The target is a cupin domain-containing protein from Propionibacteriales.

Target sequence: MSPAATRVLDTAAPVPTAPLDPGTVLAGAPAAGSRALAAVSGVEVGVWEMTPGTATDVEVDEVFVVLSGAASVTFDDGEQVELGPGSVVRLRAGEHTTWVVHETIRKIYVA

Starting nanobody, numbered sequentially along the chain: DVQLVESGGGLVQPGGSLRLSCAASESDFSIMMMAWYRQGPGEQRELVAVIAANGRAYYADSVKGRFTISRDNAKNMVYLLMSNLRPEDTAVYYCNRRPGGPWGQGTQVTVSS

The two are predicted to dock like this:
């Protein structure tokens, strides 16, 4: 049995997704979900996915790195950020965001 | 998949208190961010409170100062202590991960004068 498998987190594992609550959906039929992989000093490290569509969210303190996909995120101050592989973004608790996903986005998050 | 069982709801008068409980059957619970949501009559489900694995909490503006989220990782439990309840807090309350789903039955909280 390999303890090394627990050292290397599987960021390619399928993420179970479900349709987002209709009250958050502005366009399409996006689904999202996450898989927790580890905790570091009590902070969750995991993988999150969202399929194409437009939805709103209220954020928590988080840093994420995009692995794949394409999306844009608009913040309540009007800033819009384009996301693709390698994008690193800091989210602050209480921010209201609008996600427009063009290609299923997969991200590693620390929150 | 996480099975979630909410309990502790009931009928209370305005100004009253209730403590909701959520039992999770997930072995990874201790590393997960958990949340409480609610859905009032004719309304969409909304996020109420979030608690990180280390206990850091965040609250919707509508409940700040009145609600406290907490967790017991040894027992796989999440709690929501609701104080100074108001009629607008009437809803079915659900616990889940963020983003949420699939949903349990929830627990009904009714605040009526």
């Amino acid at each position: 049995m390999s303890p090394a498998a627990t050292r290397v987190l599987d960021t390619a594992a399928p993420v179970p997704t479900a349709p987002l609550d209709p009250g958050t959906v502005l366009a399409g039929a996006p689904a999202a979900g996450s898989r927790a992989l580890a905790a570091v000093s009590g902070v969750e490290v995991g993988v999150w996915e969202m399929t194409p569509g437009t939805a709103t969210d209220v954020e928590v303190d988080e840093v994420f790195v995009v692995l794949s996909g394409a999306a844009s995120v608009t913040f309540d101050d009007g800033e819009q950020v384009e996301l693709g592989p390698g994008s690193v973004v800091r989210l602050r608790a209480g921010e209201h965001t609008t996600w427009v996903v063009h290609e299923t986005i997969r991200k590693i998050y620390v929150a | 998949d996480v099975q979630l069982v909410e309990s502790g709801g009931g009928l209370v008068q305005p100004g009253g208190s209730l403590r909701l409980s959520c039992a999770a059957s997930e072995s990874d619970f201790s590393i997960m961010m958990m949340a409480w949501y609610r859905q009032g009559p004719g309304e969409q489900r909304e996020l109420v409170a979030v608690i990180a694995a280390n206990g850091r909490a965040y609250y919707a503006d509508s409940v700040k100062g009145r609600f406290t989220i907490s967790r017991d990782n040894a027992k796989n439990m999440v709690y929501l202590l609701m104080s100074n309840l108001r009629p607008e807090d009437t809803a079915v309350y659900y616990c889940n991960r963020r983003p949420g789903g699939p949903w349990g039955q929830g627990t009904q909280v009714t605040v009526s004068s």

All structures here were computed, and every effect on binding is a prediction from the modelled interface rather than a measurement.

The first variant, Y58W in CDR2, outperformed the starting design in silico and became the working design. Tryptophan lay against target A93 and G94, as tyrosine had, and its broader ring may have covered these small residues better. Elsewhere, binder L47 reached target V58, and binder R98 gained a backbone hydrogen bond to target S34.

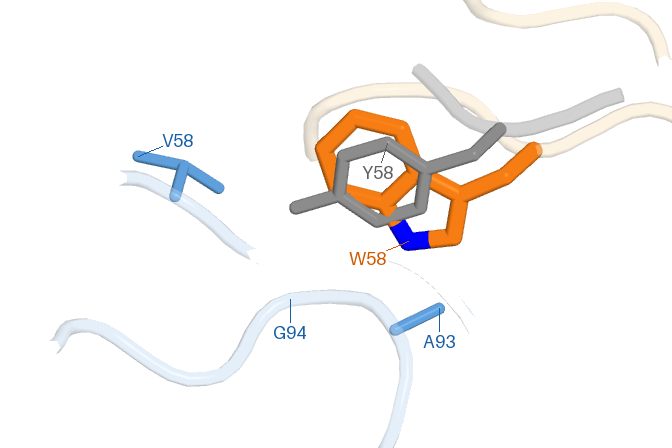
Y58W near target V58, A93 and G94, with the old side chain gray, the new one orange and the target's residues blue. Throughout, dashed lines are the polar contacts of just the one model drawn; the discussion ignores those that don't recur across predictions.

With R56D/R98L/P99Y, predicted affinity was far lower. In CDR2, aspartate gave up the salt bridge from R56 to target D61. In CDR3, leucine kept contact with target V60 but lost arginine's salt bridge to D57 and its hydrogen bonds. Y99 added hydrogen bonds to target S34 and E62, but these apparently could not offset the removal of positive charge from an acidic surface.

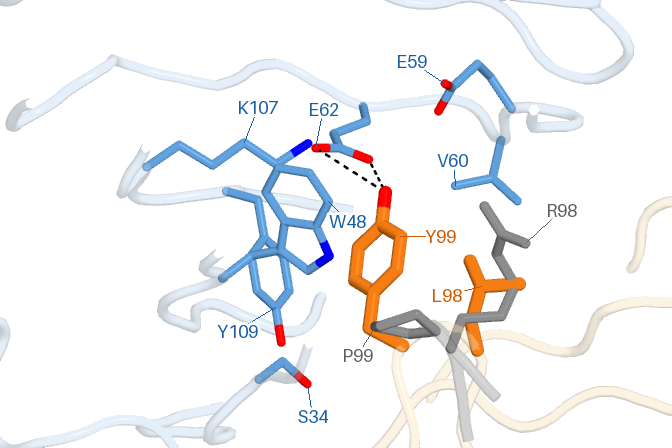
P99Y and R98L beside target S34, W48, V60 and E62.

M33L/P99H/G101Q was expected to enhance affinity greatly and was carried forward. In CDR1, leucine preserved methionine's backbone hydrogen bond to target E44 and its contacts with V60 and A111. In CDR3, proline had rested against target A32, G33 and W48, whereas histidine hydrogen-bonded to W48, K107 and, through its backbone, S34. Q101 reached target L20, where glycine had made no lasting contact. The pose also shifted, so no single edit could be credited.

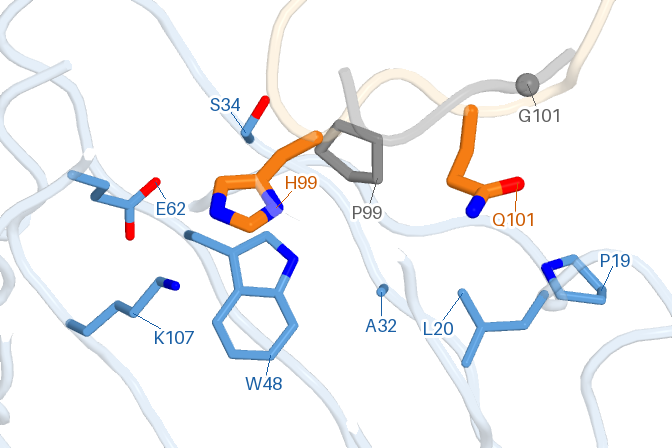
P99H and G101Q with target L20, S34, W48 and K107.

R98K underperformed badly in silico. In the working design, R98 now formed salt bridges with target E59 and E62, touched V60 and Y109, and made a backbone hydrogen bond to S34. Lysine paired with D57 and E59 instead and lost the links to E62, Y109 and S34. Charge alone was evidently insufficient, perhaps because this site suits arginine's flat, branched tip.

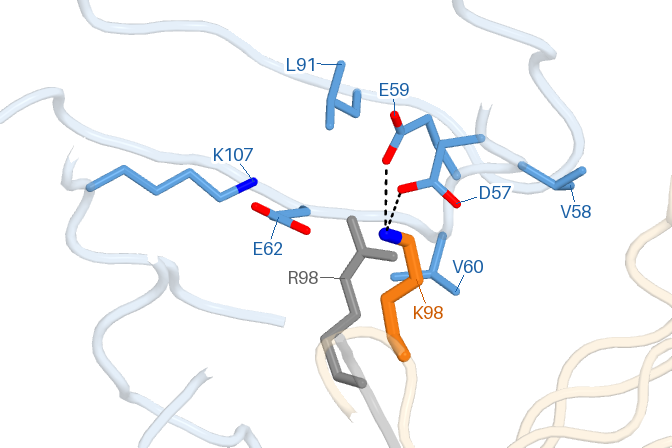
R98K among target D57, E59, V60 and E62.

M32F/A53D/R98W was expected to be a much weaker binder. In CDR1, phenylalanine retained methionine's contact with target A36 and added E44. In CDR2, D53 lost alanine's backbone hydrogen bond to target G42, while W98 still met V60 and Y109 but could form no salt bridges. The pose moved and binder I31 lost its contacts, leaving several possible causes.

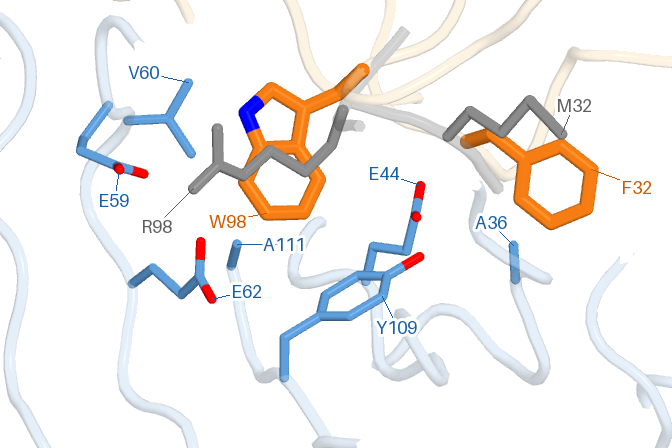
R98W and M32F near target A36, E44, V60 and Y109.

Predicted affinity was also much lower for I31V/L33I/V50E. In CDR1, I31 had covered target A36, A38 and A39, but the shorter valine only grazed that area. I33 kept its backbone bond to target E44 but lost V60, which CDR2's E50 now met more closely than valine had. Reduced nonpolar contact and a carboxylate beside a hydrophobic residue may both have contributed.

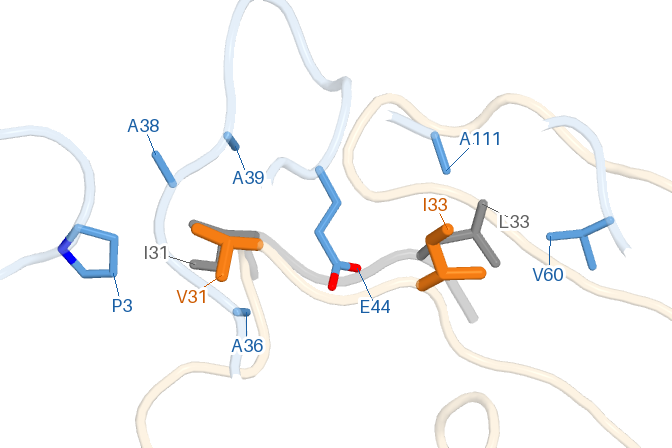
I31V and L33I facing target A36, A38, A39, E44 and V60.

D28L, in CDR1, was expected to reduce affinity. Aspartate had only brushed target A36, whereas leucine reached P3, and binder L33 lost touch with target V60. These small changes did not clearly explain the result.

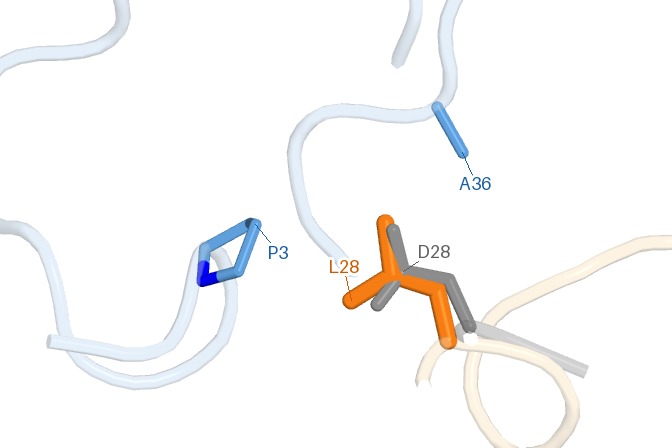
D28L with target P3 and A36.

I31P/R97K/R98Y fell far short of the working design in silico. Proline retained only target A39 from isoleucine's patch. In CDR3, K97 still hydrogen-bonded to target S34 and gained a salt bridge to E44, but lost arginine's bond to the S34 backbone. Y98 exchanged the salt bridges for a hydrogen bond to the backbone of target V58. The pose shifted, and the edits' effects could not be separated.

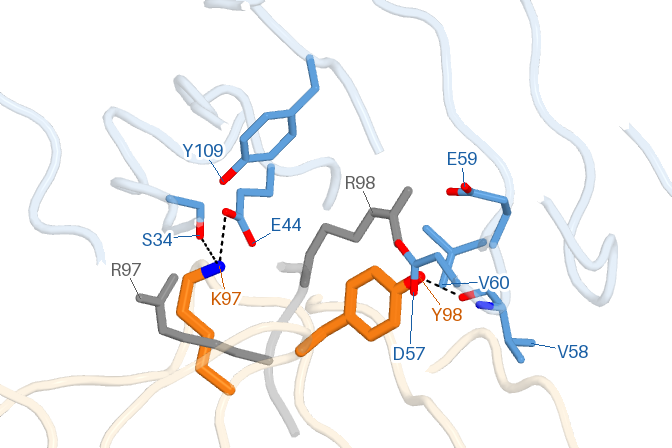
R98Y and R97K near target S34, E44, V58 and E59.

M32S gave a sharply lower predicted affinity. Methionine had rested against target A36, which the small, polar serine scarcely reached. Binder R45, L47 and R98 also lost contacts, suggesting that M32 helped seat the wider interface.

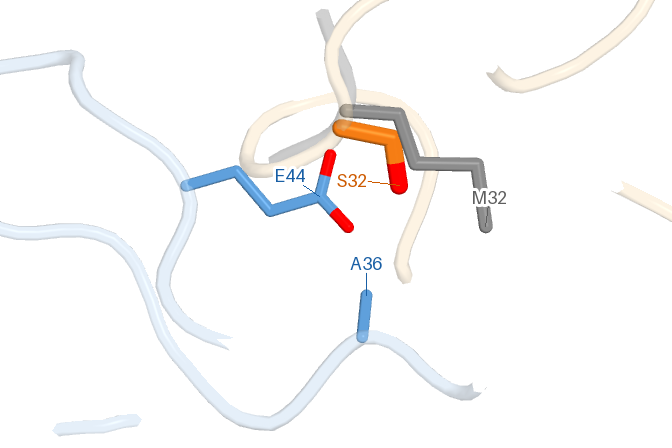
M32S beside target A36 and E44.

H99D was expected to reduce affinity severely. Aspartate still touched target W48 but lost histidine's hydrogen bonds and brought negative charge close to target D57, E59 and E62. Neighboring binder R98 also lost its salt bridge to E59. Repulsion probably compounded the missing bonds.

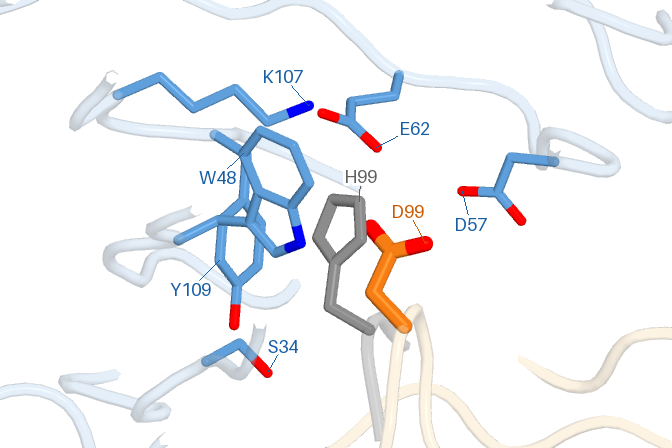
H99D among target W48, D57, E62 and K107.

A53G left predicted affinity essentially unchanged, and the working design kept alanine. Glycine lost the backbone hydrogen bond and most of the contact with target G42, so these seemed dispensable. Binder L33 again parted from target V60, with no evident cost.

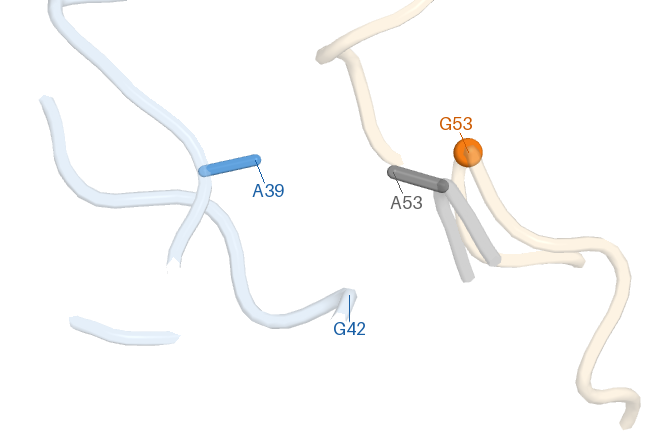
A53G next to target A39 and G42.

The H99E variant was expected to be a far weaker binder. Glutamate kept a hydrogen bond to target W48 but lost those to S34 and K107 and sat near D57 and E59. As with aspartate, binder R98 lost target E59, which suggested that the acidic surroundings outweighed any attraction to K107.

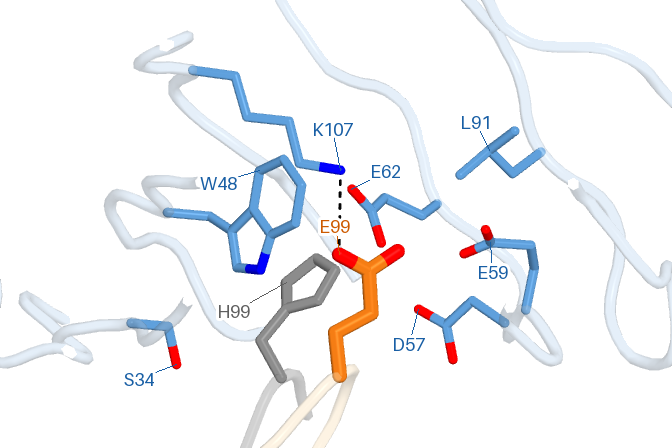
H99E with target W48, D57, E59 and K107.

L33R/W58Q/R98Y underperformed by a wide margin in silico. R33 gave up target V60 but formed salt bridges with E44 and E62. Q58 kept tryptophan's contact with target A93 and added a hydrogen bond to the D61 backbone, while Y98 again lacked arginine's salt bridges. The new polar contacts apparently did not compensate for what was removed.

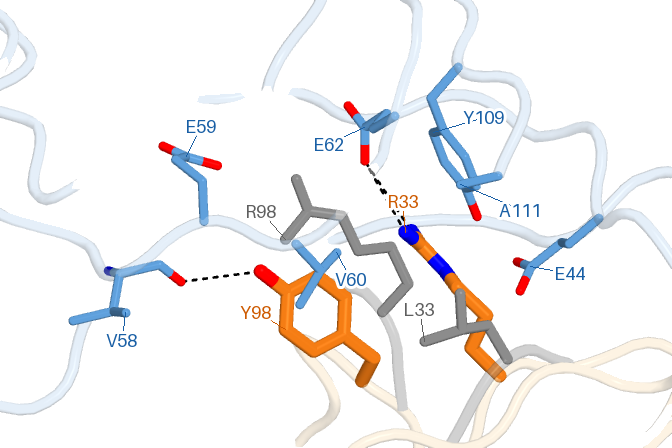
R98Y and L33R near target E44, E59, V60 and E62.

For M32L/W58Y/R98K, predicted affinity was lower. Leucine made only slight contact with target A36, where methionine had fitted closely, and tyrosine met A93 as tryptophan had. K98 again paired with target D57 and E59 rather than E59 and E62. The decline was milder than with R98K alone, for reasons the contacts did not reveal.

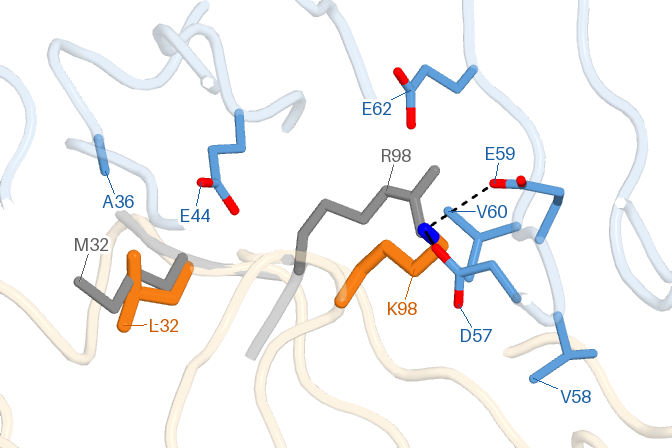
R98K and M32L with target A36, D57, E59 and E62.

L33E/R97E/H99P was expected to reduce affinity drastically. E33 replaced leucine's contacts with a like charge beside target E44, E97 lost arginine's hydrogen bonds to S34, and P99 retained none of histidine's contacts. The pose shifted, and binder R45 and R98 lost salt bridges to target D21 and E59. Added negative charge and lost hydrogen bonds were both plausible causes.

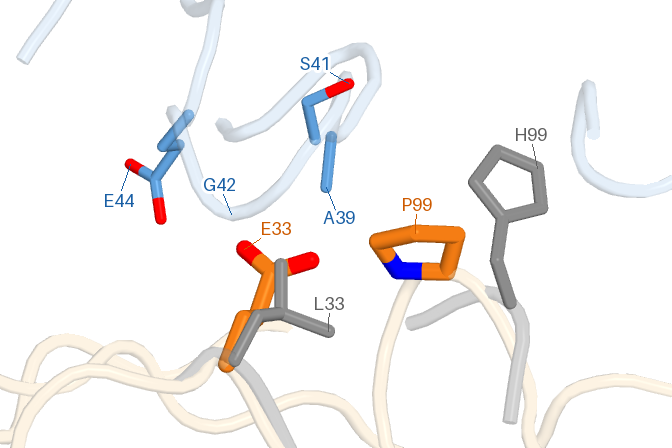
H99P and L33E, with the old binder laid onto the new pose and target A39, S41, G42 and E44 drawn.

A53R underperformed the working design in silico. Arginine still touched target G42 but lost the backbone hydrogen bond. Because glycine had lost that bond without penalty, arginine's bulk or charge was the likelier problem.

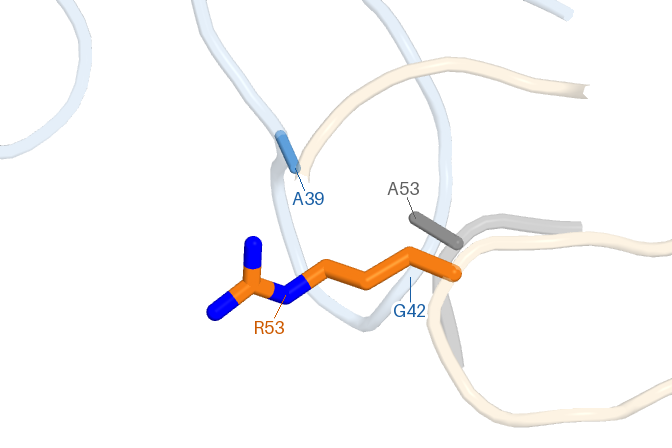
A53R next to target A39 and G42.

The best design overall carried M33L/Y58W/P99H/G101Q. It had a confidently modelled interface and a far higher predicted affinity than the starting nanobody.

Final sequence: DVQLVESGGGLVQPGGSLRLSCAASESDFSIMLMAWYRQGPGEQRELVAVIAANGRAWYADSVKGRFTISRDNAKNMVYLLMSNLRPEDTAVYYCNRRHGQPWGQGTQVTVSS

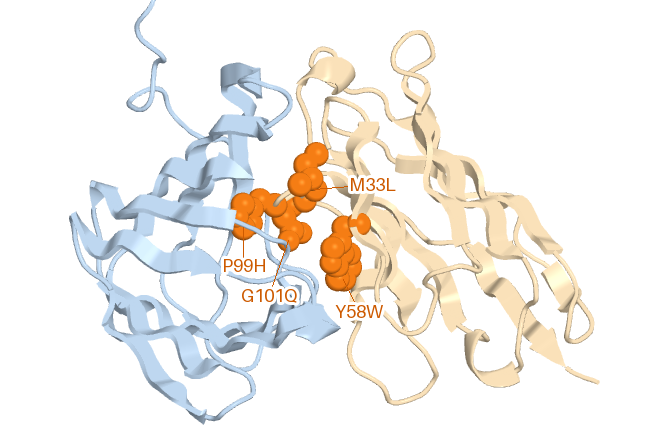
The final complex, with the target pale blue, the binder pale orange and side chains that differ from the start as orange spheres.

Against this target, the predictions favor a CDR3 that complements an acidic patch bordered by aromatic residues. Binder position 98 favors arginine, which pairs with target E59 and E62 while lying against V60 and Y109. Position 99 suits histidine, hydrogen-bonded to target W48 and K107. Binder R97 bonds to target S34 and Q101 meets L20, although neither position was varied alone.

Around this center, the predictions favor nonpolar side chains: binder I31 and M32 over the target's A36, A38 and A39 patch, L33 against target V60 and A111, and tryptophan at 58 over target A93. The binder's framework contributes too, with Y37 against target V58, L47 against V60 and R45 paired with D21. Binder position 53 is best kept small, as alanine or glycine. The edits to avoid are acids at 99, replacement of R98 even by lysine, serine at 32, leucine at 28 and arginine at 53.